Q: The target is a nuclear transport factor 2 family protein from Actinomycetota.

Target sequence: MTEEHPNAALVRRLFAAFGRDPKVIAAALSRDVVWRVPGNTAMSGEYRGPLDVVAFLRRTGTETEGTYRSSLHTVLADDDWAVAIYRAMGTRNGIDLDVDQALVMRISDGRITEVTAVPLDSSFDAFWA

Starting minibinder: MSLVQRHIRVFASFAERIPRKHLEWFLRVVEAYLEQAEAAGDDEEDLERLRELIEEIRRRARR

A: All structures here are computer models, and their effects on binding are predicted, not measured.

Q: Say we engineer K21R/Q36M into the binder. Is the prediction gain, loss or no real change?

A: A predicted gain, so this becomes the parent. Both sit in helix 2, where position 21 makes no lasting target contact. Met36 lies against the target's Pro38 and Val118 as glutamine did, and may suit that nonpolar patch better. The binder's Arg28 also gains a salt bridge to the target's Asp121. Neither mutation can be credited alone.

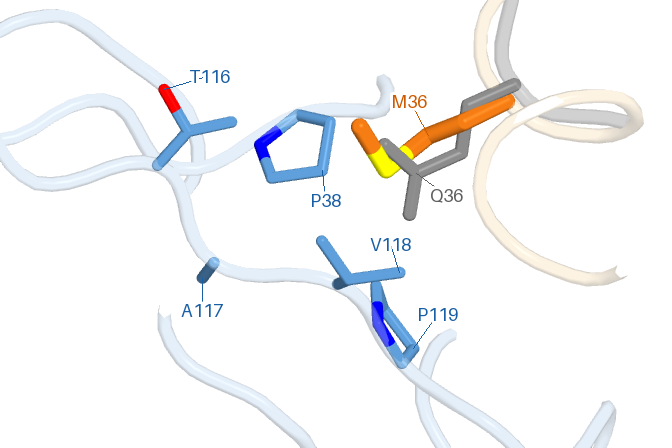
Q36M beside the target's Pro38 and Val118, with the old side chain gray, the new one orange and target residues blue. In every panel, a dashed line is a polar contact in that particular model; only those that persist from model to model count as bonds in the text.

Q: My colleague thinks R6E/F14I/V29A binds more poorly than the parent. Do the predictions agree?

A: Yes, predicted binding is far poorer, so the parent stays. In helix 1, Glu6 trades a salt bridge with the target's Glu114 for one with Arg106. Phe14 spanned the target's Leu76, Ala77, Asp78, Trp81, Ala82 and Val83, whereas isoleucine keeps only Trp81 and Val83. In helix 2, Ala29 merely grazes the target's Ile85, Ala102 and Leu120, where valine nestled. Lost nonpolar contact is a plausible cause.

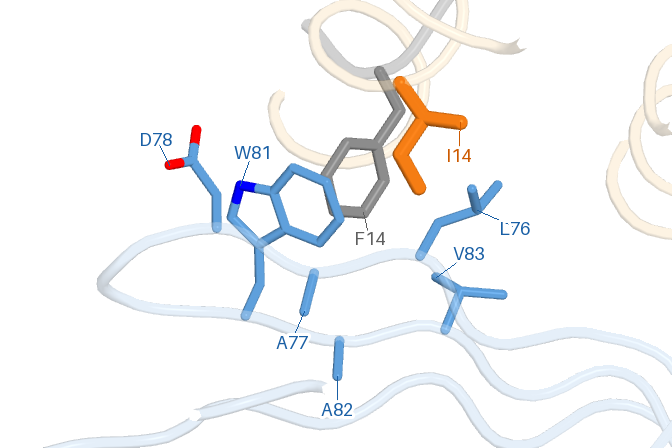
F14I with the target's Leu76, Trp81 and Val83.

Q: If we swap in F14T, does the modelled binder hold on any differently?

A: Yes, it loses much of its predicted hold and is set aside. The model cannot place this variant reliably, so its contacts are unknown. Small, polar threonine probably cannot cover the surface that the phenyl ring did.

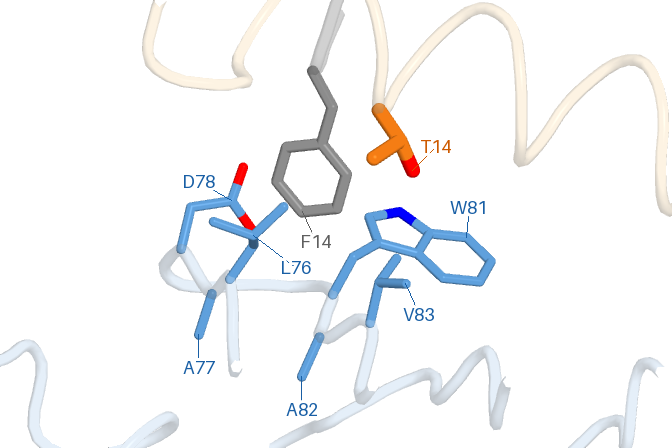
F14T with the target's Leu76, Asp78, Trp81 and Val83.

Q: After H7V/V10I/R17H, should we expect more or less avid binding?

A: Far less avid, the prediction says, and the parent stands. On helix 1, His7 touched the target's Trp81, Val104 and Thr116, Val10 touched Trp81, and Arg17 paired with Asp78. Shorter, mostly neutral histidine is a poor substitute in a salt bridge, but with no trustworthy arrangement for this variant, the blame cannot be divided.

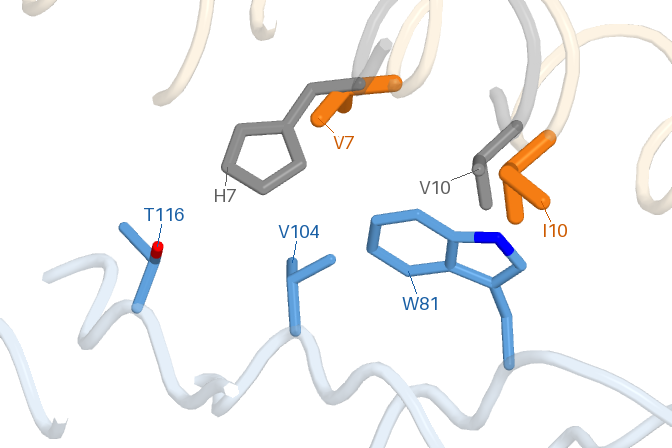
H7V and V10I near the target's Trp81, Val104 and Thr116.

Q: Suppose we make R6L. Predicted gain, loss or no real change?

A: No real change is predicted, so Arg6 stays. Leucine keeps the contact with the target's Trp81, while giving up both the salt bridge to Glu114 and the like charge near Arg106. The attraction and repulsion may have roughly cancelled.

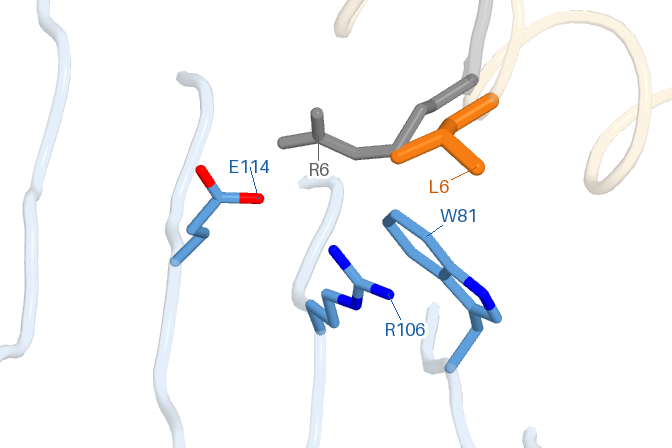
R6L with the target's Trp81, Arg106 and Glu114.

Q: Is my colleague right to expect poorer binding from A32G?

A: No, it is predicted to bind more strongly and becomes the parent. Ala32, in helix 2, rested against the target's Leu120, while glycine only brushes Val118, Pro119 and Leu120. The binder's Val29 exchanges Leu120 for Val83, and Phe14 loses Ala82. Glycine usually costs helix stability, but removing the methyl group may let this helix settle more comfortably against the target.

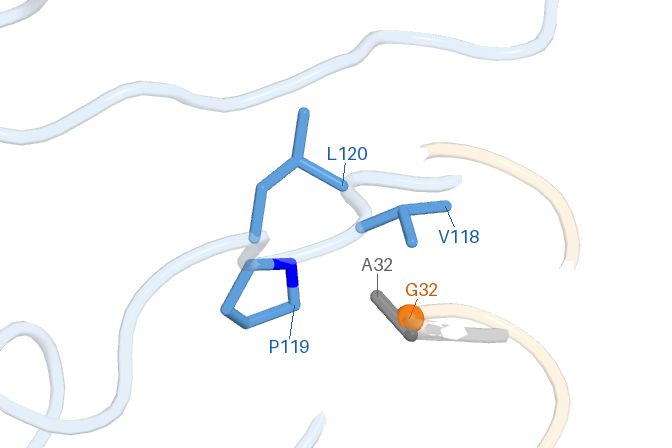
A32G beside the target's Val118, Pro119 and Leu120.

Q: With E16R/H22E/F26L swapped in, does the predicted hold differ?

A: Yes, it holds on better in the model, making this the new parent. In helix 2, Glu22 keeps histidine's contact with the target's Leu76 and adds a hydrogen bond to Thr74, whose hydroxyl suits a carboxylate. Leu26 meets Leu76 as phenylalanine did, and the binder's Trp25 exchanges Asp100 for Thr74. Position 16, in helix 1, has no stable target partner either way. The hydrogen bond may help, but it is not tested alone.

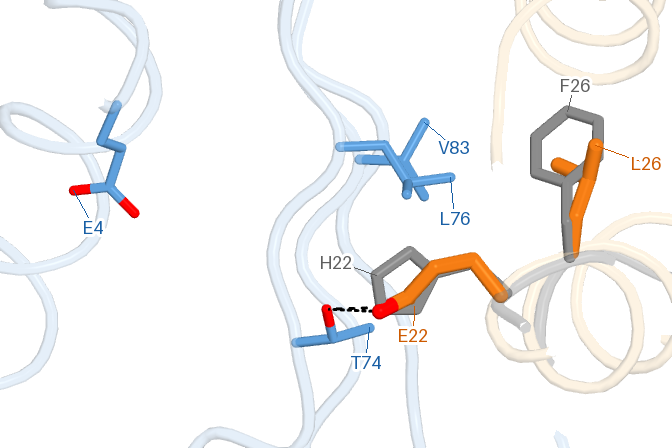
H22E and F26L with the target's Thr74, Leu76 and Val83.

Q: Does R63Q make the modelled binding more or less avid?

A: Apparently neither, and the parent is kept. This is the binder's last residue, and neither side chain engages the target steadily.

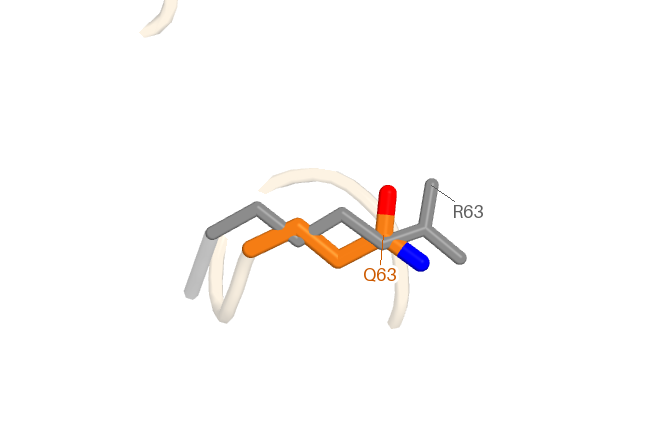
R63Q, with no target residue close enough to draw.

Q: Say we introduce F14L. What is the forecast: gain, loss or no real change?

A: A predicted loss, so Phe14 remains. Leucine still reaches the target's Leu76 but lets go of Ala77, Asp78, Trp81 and Val83. Being hydrophobic seems insufficient here, and the ring's breadth probably matters.

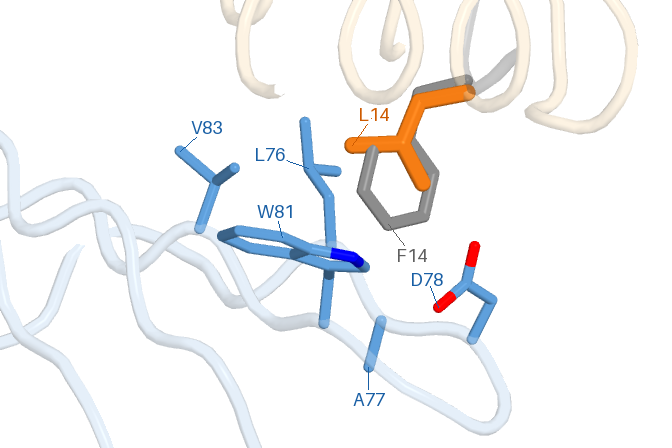
F14L with the target's Leu76, Ala77, Asp78, Trp81 and Val83.

Q: My colleague suspects V4T/E55A/R63Q binds more poorly. Your opinion?

A: No, predicted binding is comparable, and we keep the parent. Position 4 in helix 1, position 55 in helix 3 and the terminal residue form no persistent target contacts, before or after.

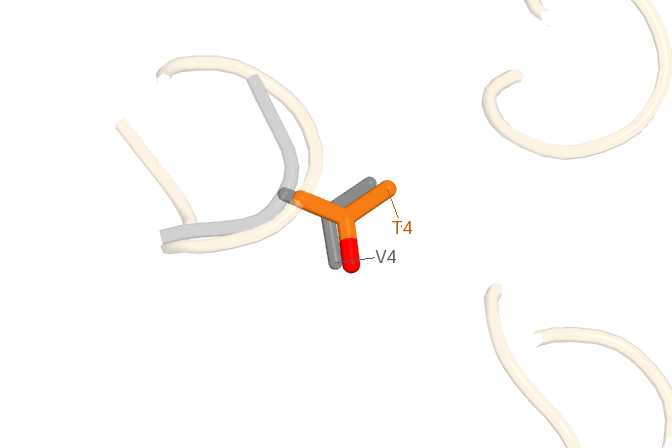
V4T, with no target residue within drawing range.

Q: If we swap in I18V, is the hold expected to change?

A: Not really; it is predicted to be the same, so Ile18 stays. From the loop after helix 1, either side chain leans on the target's Leu76, and isoleucine's extra carbon seems dispensable.

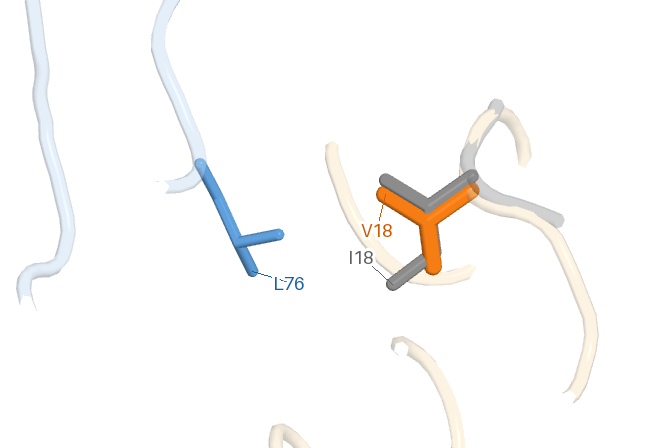
I18V next to the target's Leu76.

Q: After D46E, is binding more or less avid in the model?

A: Neither, by the prediction, so the parent carries on. The mutation lengthens an acidic side chain in helix 3 that has no regular target contact in either form.

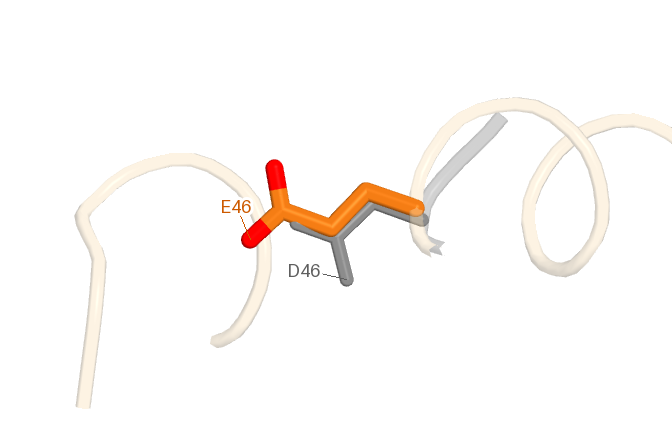
D46E, with no target residue near enough to show.

Q: Say we build V4T/R9E/I18V. Predicted gain, loss or no real change?

A: No real change is predicted, and the parent is retained. Val18 maintains the contact with the target's Leu76. Positions 4 and 9 of helix 1 do not engage the target, which may be why even a charge reversal passes unnoticed.

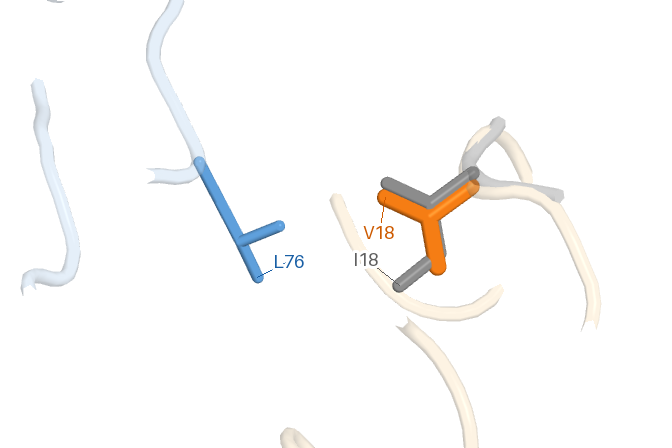
I18V with the target's Leu76.

Q: Would I18V/E52R/R60K bind more poorly, as my colleague thinks?

A: No, the computed binding is comparable, leaving the parent in place. Val18 only skims the target's Leu76 this time, suggesting that a close fit there is not essential. Positions 52 and 60, in helix 3, remain without lasting target contacts.

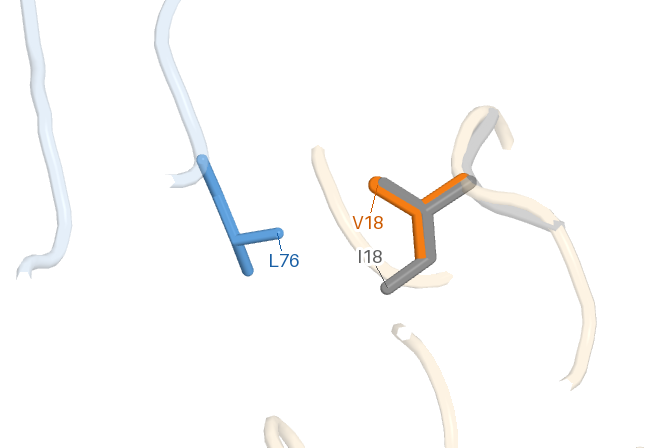
I18V and the target's Leu76.

Q: Swap in L3W/F14R/E22L. Does the modelled binder hold on any differently?

A: Yes, its predicted hold is far weaker, and the variant is dropped. Arg14 just grazes the target's Asp78, abandoning the ring's nonpolar contacts. Leu22 still touches Thr74 and Leu76, but its side chain cannot hydrogen-bond. In helix 1, Leu3 lay against the target's Arg36, whereas bulky tryptophan meets Met105, Arg106 and Glu114. The binder's Arg6 loses its salt bridge, and His7 loses Val104 and Thr116. Losing Phe14 fits the earlier results, though all three mutations may contribute.

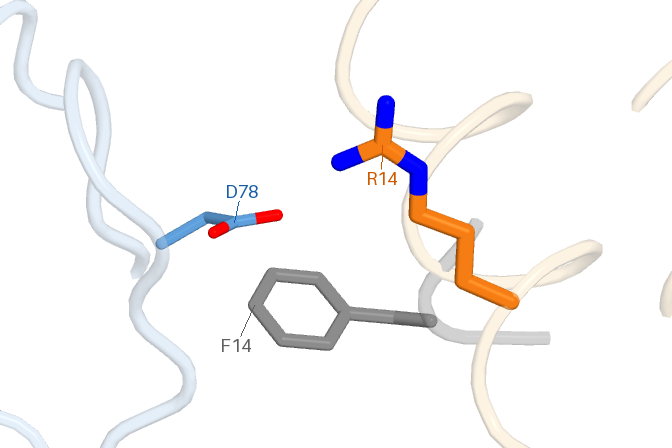
F14R near the target's Asp78, with the old binder laid onto the new pose.

Q: After R9E/E35A, is predicted binding more or less avid?

A: It looks unchanged in the model, so the parent stays. Neither position 9 in helix 1 nor position 35 in helix 2 touches the target consistently, with the old side chains or the new.

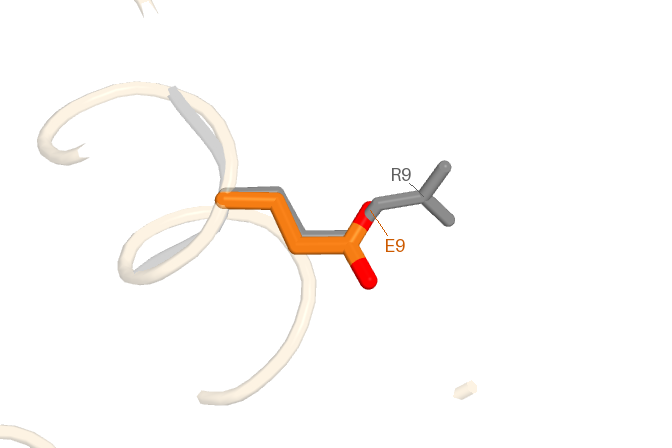
R9E, with no target residue close enough to draw.

Q: Which design comes out best overall?

A: The one carrying E16R/K21R/H22E/F26L/A32G/Q36M. It is predicted to bind far better than the start, with a confidently modelled interface.

Its sequence: MSLVQRHIRVFASFARRIPRRELEWLLRVVEGYLEMAEAAGDDEEDLERLRELIEEIRRRARR

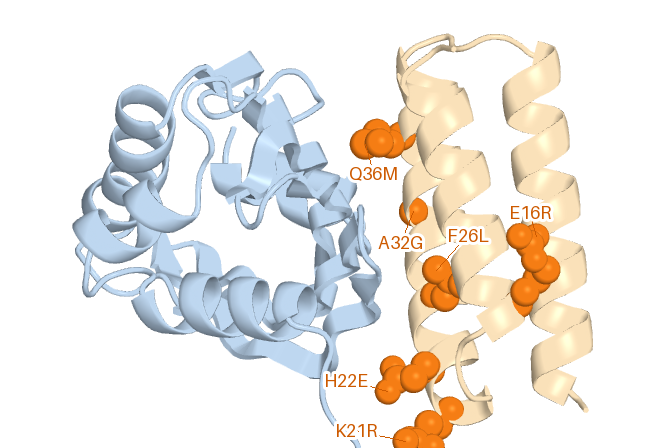
The final complex, with the target pale blue, the binder pale orange and side chains that differ from the start as orange spheres.

Q: What does this target want from a binder?

A: The predictions favor two helices covering its largely nonpolar strands. The clearest preference is for a broad aromatic side chain at binder position 14, spanning the target's Leu76, Trp81 and Val83. The binder's His7, Val10 and Phe11 extend that cover across Trp81 and Val104. Along helix 2, the favored design puts Trp25 and Val29 against the target's Ile85, Leu26 against Leu76, and Tyr33 and Met36 against Val118, with tiny glycine at position 32.

Polar partners complete the interface: the binder's Arg17 with the target's Asp78, Arg28 with Asp100 and Asp121, and Glu22 with Thr74. Apart from those at positions 14 and 32, these choices are untested or tested only in combination.

The predictions argue against smaller or polar replacements for Phe14, and for caution in shrinking Val29 or changing His7, Val10 and Arg17 together. They tolerate leucine at 6 and valine at 18, and show no benefit from the mutations tried in helix 3 or at the binder's tail.